# Substitutions in a minibinder against bacterioferritin

Our starting design was a 64-residue minibinder that laid two helices against bacterioferritin from Actinomycetota. Every structure and binding effect described here was computed, not measured.

Target sequence: MNGDPRIIEMLNESLTAELTAVNQYFIASKMADDWSYSKLAKEYYDESIDEMKHAETIIDRILFLDGVPNMQRLFPVEVGESLIEQFQLNYEMEKRAVLRYRAGSALCHEASDPGTRNLLEALLKSEEHHVDDAEAELANLDQIGEKLWLAKWV

Starting binder: MSDHEIDDLLFGNTLDFYGRYLSYLRRMLEASGGKDPAVKRAIRQATRELADTVEQYLKRRARR

Co-folded model of the target and the binder:
């Protein structure tokens, strides 16, 4: 199907963001594992897999619209100096994803593309869940302190 | 974790993405009887991107 170029461009920017997230969670998993925080490493690994599923969904839509997915482009993959810093970096990345999908959904409405809009709103719901979970963890971190918070992830 | 270790992990992950992606595109092309122009374009672009990615990685590696 010959898609709107604005929608294809937005989907490719979302693909760039998803592939960036895949890599950032992958590195975060390796960082946590290197420090023997096995539960956190598993959480980050599972998150990287979820972001790859998001990327696959976007790729399929680009192809349906007769676009060409750009698999080479990444935004900066942010790697912190500590597990606490890395969690905060990943939280900020999730918040950017929410804003991106909100803006993408609005563009789909303007372009009369409800199929793409439905796809983006499903992804948005997933990203909002991740933001909510991250905020709960950051509130817990504030309540119990860094050492106890890290200890629960062993 | 050093910058070199991060670069190697990202390169490995990128190779894995392209492998899965090209395999998926080949299946789509076969399903279309070898005739989907959009899938053909995607295969050509992915092949060029992968070649460039490998070349750039090898240049960075050689400077270590």
């Amino acid at each position: 199907m010959n898609g709107d170029p604005r929608i294809i461009e937005m989907l490719n920017e979302s693909l760039t963001a998803e592939l960036t997230a895949v890599n950032q969670y992958f590195i975060a998993s390796k960082m946590a594992d290197d420090w023997s925080y096995s539960k956190l490493a598993k959480e980050y690994y599972d998150e990287s897999i979820d972001e790859m599923k998001h990327a696959e969904t976007i790729i399929d839509r680009i192809l349906f619209l007769d676009g060409v997915p750009n698999m080479q482009r990444l935004f900066p993959v942010e790697v912190g100096e500590s597990l606490i810093e890395q969690f905060q970096l990943n939280y900020e990345m999730e918040k950017r994803a929410v804003l991106r999908y909100r803006a993408g959904s609005a563009l789909c409405h303007e372009a009369s593309d409800p199929g793409t809009r439905n796809l983006l709103e499903a992804l948005l719901k997933s990203e909002e869940h991740h933001v909510d979970d991250a905020e709960a963890e950051l509130a817990n971190l504030d309540q119990i302190g860094e050492k106890l918070w890290l200890a629960k992830w062993v | 974790m050093s910058d070199h270790e991060i670069d190697d992990l990202l390169f490995g992950n990128t190779l894995d993405f392209y492998g899965r992606y090209l395999s998926y595109l080949r299946r789509m092309l076969e399903a279309s009887g070898g005739k989907d122009p959009a899938v053909k374009r995607a295969i050509r672009q992915a092949t060029r991107e992968l070649a460039d990615t490998v070349e750039q990685y090898l240049k960075r590696r050689a400077r270590r």

The binder's first helix ran along a largely hydrophobic target surface, from F26 and I27 past M52 to L63. Its second helix presented polar side chains to the target loop spanning V68 to Q72. We compared each mutant with the reference, the best design up to that point, on which it was built.

## L to K at position 10

We assessed L to K at position 10, and the mutant was predicted to perform far worse than the reference. In the first helix, L10 had rested against target N23 and I27. With lysine, no reliable bound arrangement emerged, perhaps because burying a charge there was costly.

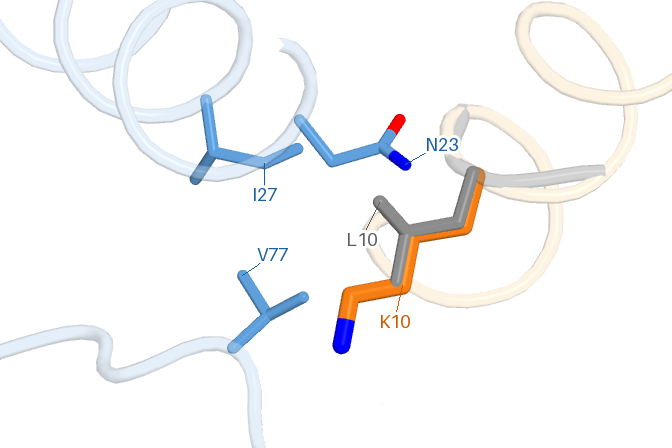
L to K at position 10, overlaid on the earlier pose, with the old side chain gray, the new one orange, and target N23, I27 and V77 blue. Only one of the repeated predictions is pictured each time, with dashes for its possible hydrogen bonds; the discussion ignores those that don't recur across predictions.

## Y to R at position 24

Scoring placed Y to R at position 24 above the reference in predicted binding. This first-helix tyrosine had hydrogen-bonded to target D60. Arginine made a salt bridge instead, its positive charge presumably suiting the carboxylate better. We carried R24 forward.

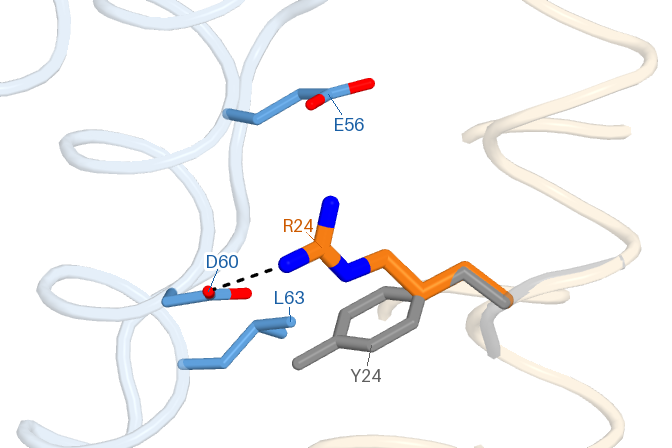
Y to R at position 24, with target E56, D60 and L63.

## E to Q at position 49

The computed outcome of E to Q at position 49 was a large loss. From the second helix, E49 had hydrogen-bonded to the backbone of target M71 and Q72; glutamine bonded to P69 and M71 instead. Binder Y18 and Q45 also lost hydrogen bonds to that loop, which extra packing elsewhere apparently could not offset.

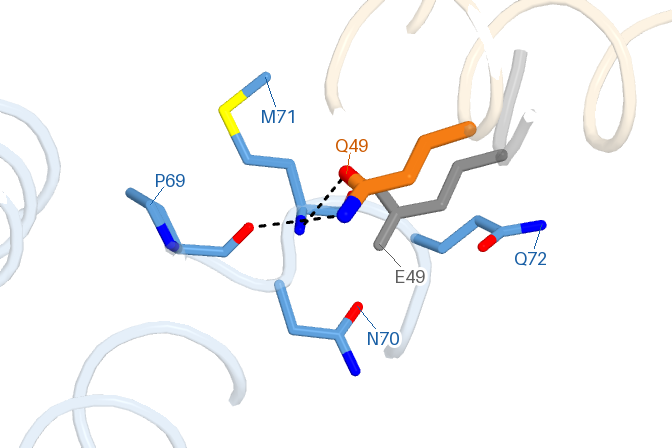
E to Q at position 49, with target P69 through Q72.

## L to S at position 10

With L to S at position 10, the binder fell far short of the reference in the prediction. Leucine had covered target N23, I27 and V77, whereas this mutant could not be placed with confidence. Small, polar serine thus fared like lysine, suggesting a need for hydrophobic bulk.

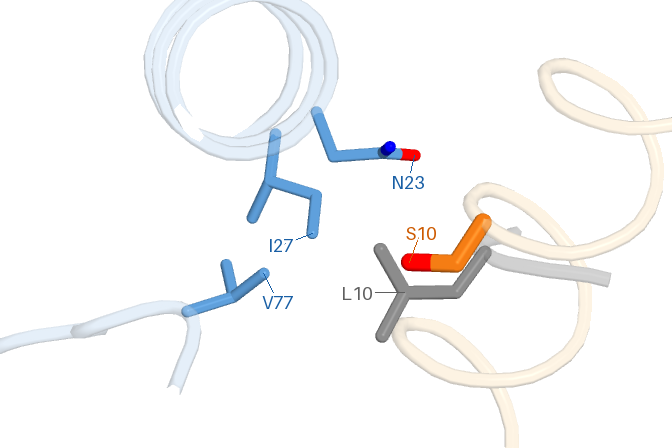
L to S at position 10, with target N23, I27 and V77.

## M to Q at position 1

The calculation ranked M to Q at position 1 far below the reference. The terminal methionine had lain against target K30, while glutamine only grazed target M31. Losing that nonpolar contact may have mattered, although binder R24 gained a salt bridge to target E56.

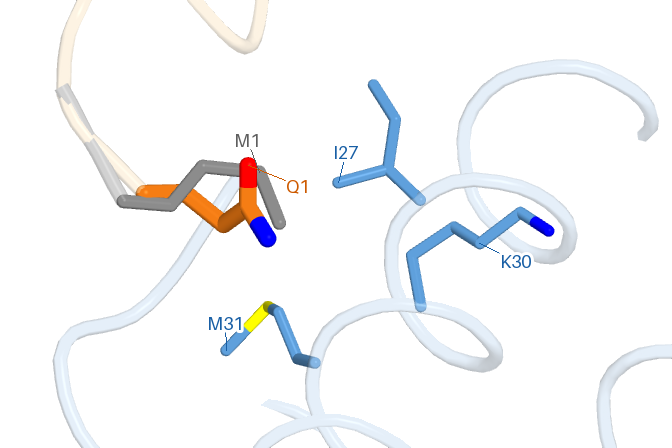
M to Q at position 1, with target I27, K30 and M31.

## N to Y at position 13

N to Y at position 13 brought a large loss in predicted binding. In the first helix, N13 had hydrogen-bonded to target N23 and touched F26. Tyrosine found no stable partner, the binder shifted, and its F17 left target V22. The larger ring may have been hard to accommodate in this design.

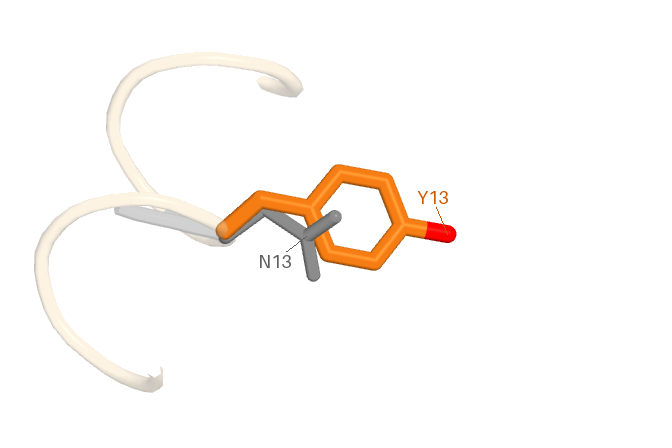
N to Y at position 13, with the old binder overlaid on the new pose and no target residue near enough to draw.

## A to Y at position 42

We assessed A to Y at position 42, and modelled binding was much weaker than for the reference. This second-helix alanine had only brushed the target. Tyrosine pressed against target L63 and V68 and hydrogen-bonded to the G67 backbone, but binder Y18 and Q45 lost their backbone hydrogen bonds. Its bulk seemed to disturb the existing fit along the loop.

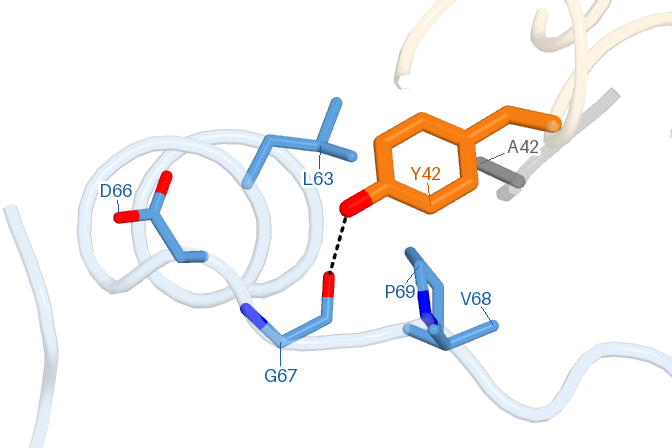
A to Y at position 42, with target L63 and D66 through P69.

## Y to T at position 21

Scoring put Y to T at position 21 ahead of the reference in predicted binding. The first-helix ring had spanned target I59, P69 and M71; threonine kept only M71. Binder F17 and Y18 gained contacts with that methionine, while some contacts elsewhere disappeared. A smaller side chain may have let its neighbors settle better. T21 joined R24 in the reference.

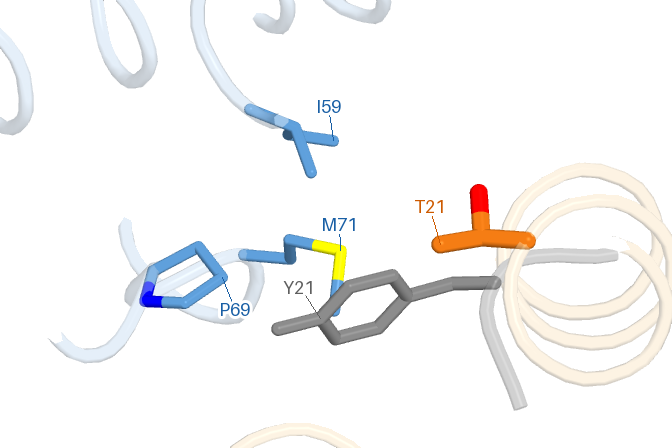
Y to T at position 21, with target I59, P69 and M71.

## E to R at position 49

The predicted result of E to R at position 49 was a steep decline. Arginine still touched target Q72 but gave up glutamate's backbone hydrogen bonds, and binder D52 lost its bond to Q72. The loop's backbone amides probably needed an acceptor, which the arginine side chain could not supply.

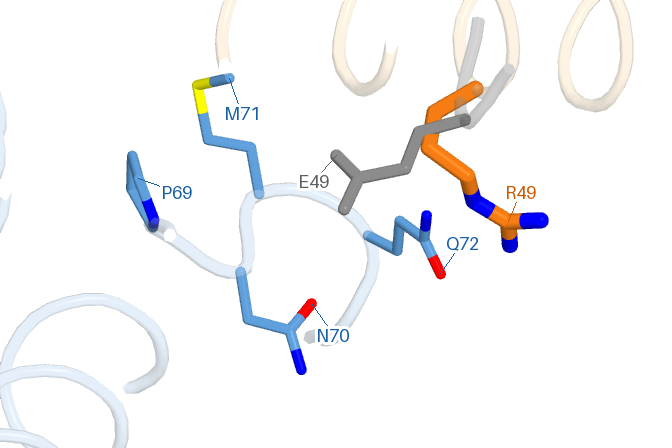
E to R at position 49, with target P69 through Q72.

## Y to S at position 18

The mutant with Y to S at position 18 was predicted to trail the reference badly. From the first helix, Y18 had covered target M71 and hydrogen-bonded to the M71 and Q72 backbone. Serine made a hydrogen bond to Q72 but lost the packing, suggesting that a hydroxyl could not replace the ring's reach and surface.

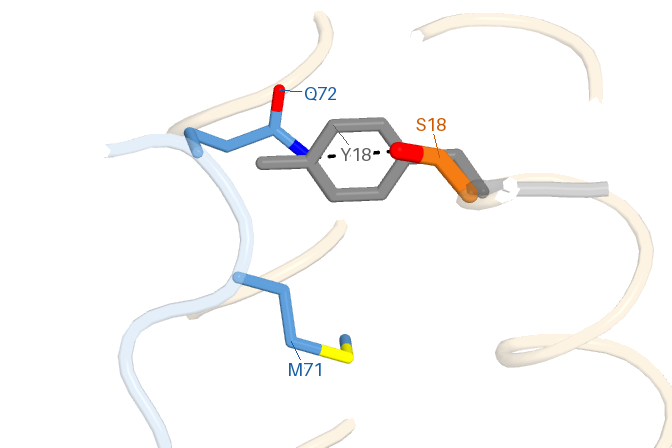
Y to S at position 18, with target M71 and Q72.

## R to E at position 44

The calculation placed R to E at position 44 above the reference. Neither side chain at this second-helix site made lasting contact with the target, so the contacts did not explain the gain. We kept E44 alongside T21 and R24.

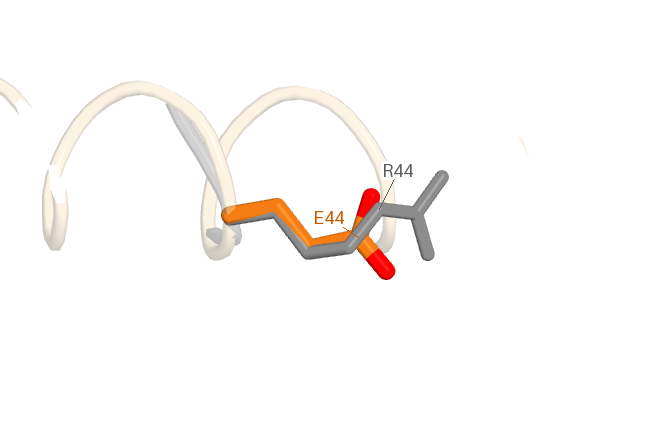
R to E at position 44, with no target residue near enough to draw.

## N to Y at position 13, alongside T21 and E44

This time, N to Y at position 13 left predicted binding essentially unchanged. Tyrosine gave up the hydrogen bond to target N23, but bonded to S48 and lay against V22, F26 and M52, apparently an even trade. Its effect therefore seemed to depend on the surrounding design or pose. The reference retained N13.

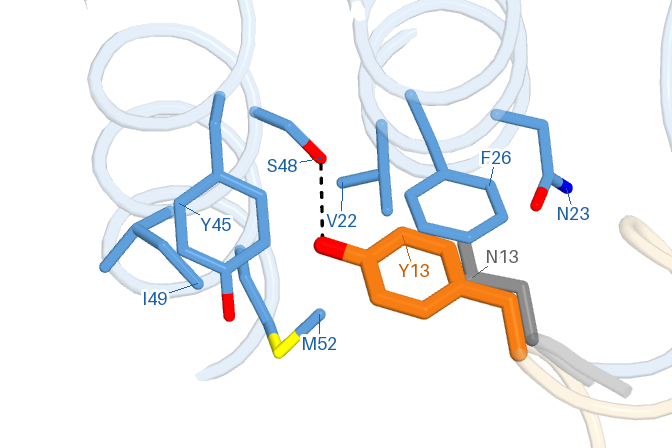
N to Y at position 13, with target residues including V22, N23, F26, S48 and M52.

## L to R at position 9

We assessed L to R at position 9, and the binder greatly underperformed the reference in the prediction. This first-helix leucine had nestled among target F26, I27 and K30. Arginine yielded no dependable placement, plausibly because it brought a positive charge onto a nonpolar patch beside a lysine.

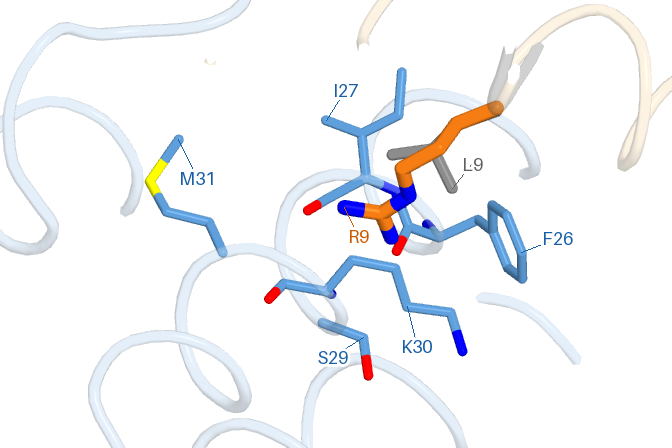
L to R at position 9, overlaid on the earlier pose, with target residues including F26, I27 and K30.

## T to I at position 53

T to I at position 53 came out about level with the reference in computed binding. On the second helix, threonine's hydrogen bond to target Q72 gave way to packing against the same residue. Either contact seemed adequate, and T53 stayed.

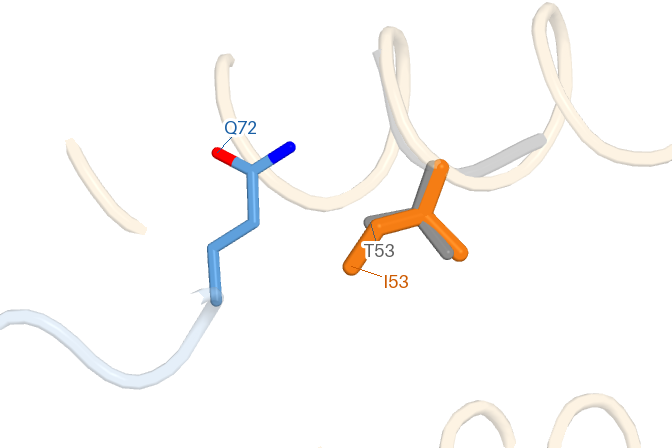
T to I at position 53, with target Q72.

## Q to R at position 45

The modelled outcome of Q to R at position 45 was no appreciable change. This second-helix glutamine had leaned on target V68. Arginine preserved that contact, presumably through its similar hydrocarbon stem, and also reached target N70 without evident benefit. We kept Q45.

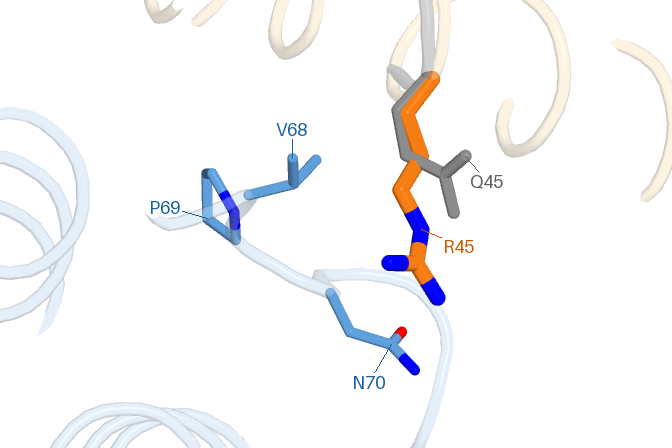
Q to R at position 45, with target V68, P69 and N70.

## E to F at position 49

With E to F at position 49, the mutant was predicted to bind far less well than the reference. Phenylalanine touched target Q72 but could not reproduce glutamate's backbone hydrogen bonds, and binder T53 lost its bond to Q72. Together with glutamine and arginine, this pointed to a need for the carboxylate itself.

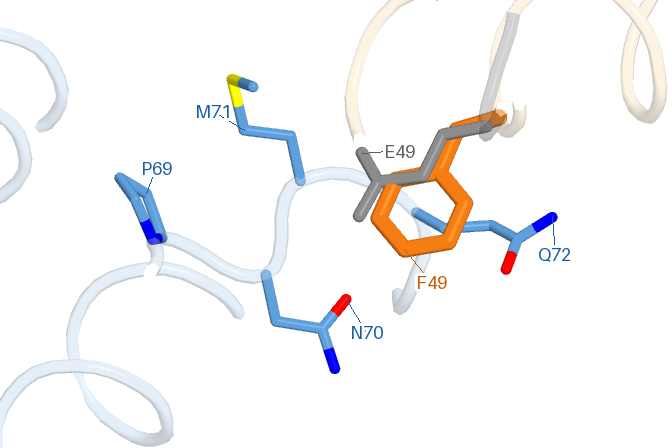
E to F at position 49, with target P69 through Q72.

## The final design and what the target favored

The best design combined Y to T at position 21, Y to R at position 24 and R to E at position 44. It ranked far above the start in predicted binding, with a confidently modelled interface.

Final binder: MSDHEIDDLLFGNTLDFYGRTLSRLRRMLEASGGKDPAVKRAIEQATRELADTVEQYLKRRARR

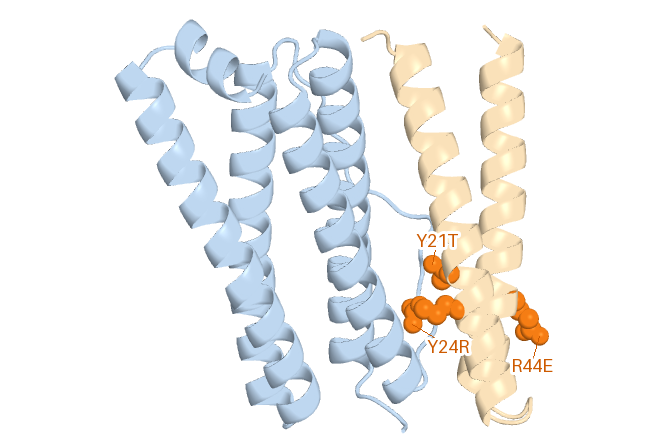
The final complex, with the target pale blue, the binder pale orange and the substituted side chains as orange spheres.

Along the target's helices, the predictions favored hydrophobic side chains: binder L9 and L10 around target I27, and M1 beside target K30. Binder F17 also sat against nonpolar target residues, though it was never varied. Opposite target E56 and D60, arginine was preferred to tyrosine at position 24.

At the target loop, the predictions favored binder E49 for accepting backbone hydrogen bonds, Y18 for its ring and hydroxyl, and small side chains at positions 21 and 42. Positions 45 and 53 tolerated the alternatives tried, position 13 accepted tyrosine in only one setting, and glutamate helped at position 44 without a steady contact.

The changes to avoid, according to these predictions, were polar or charged replacements at the hydrophobic anchors, extra bulk at position 42, and removal of either the ring at position 18 or the carboxylate at position 49.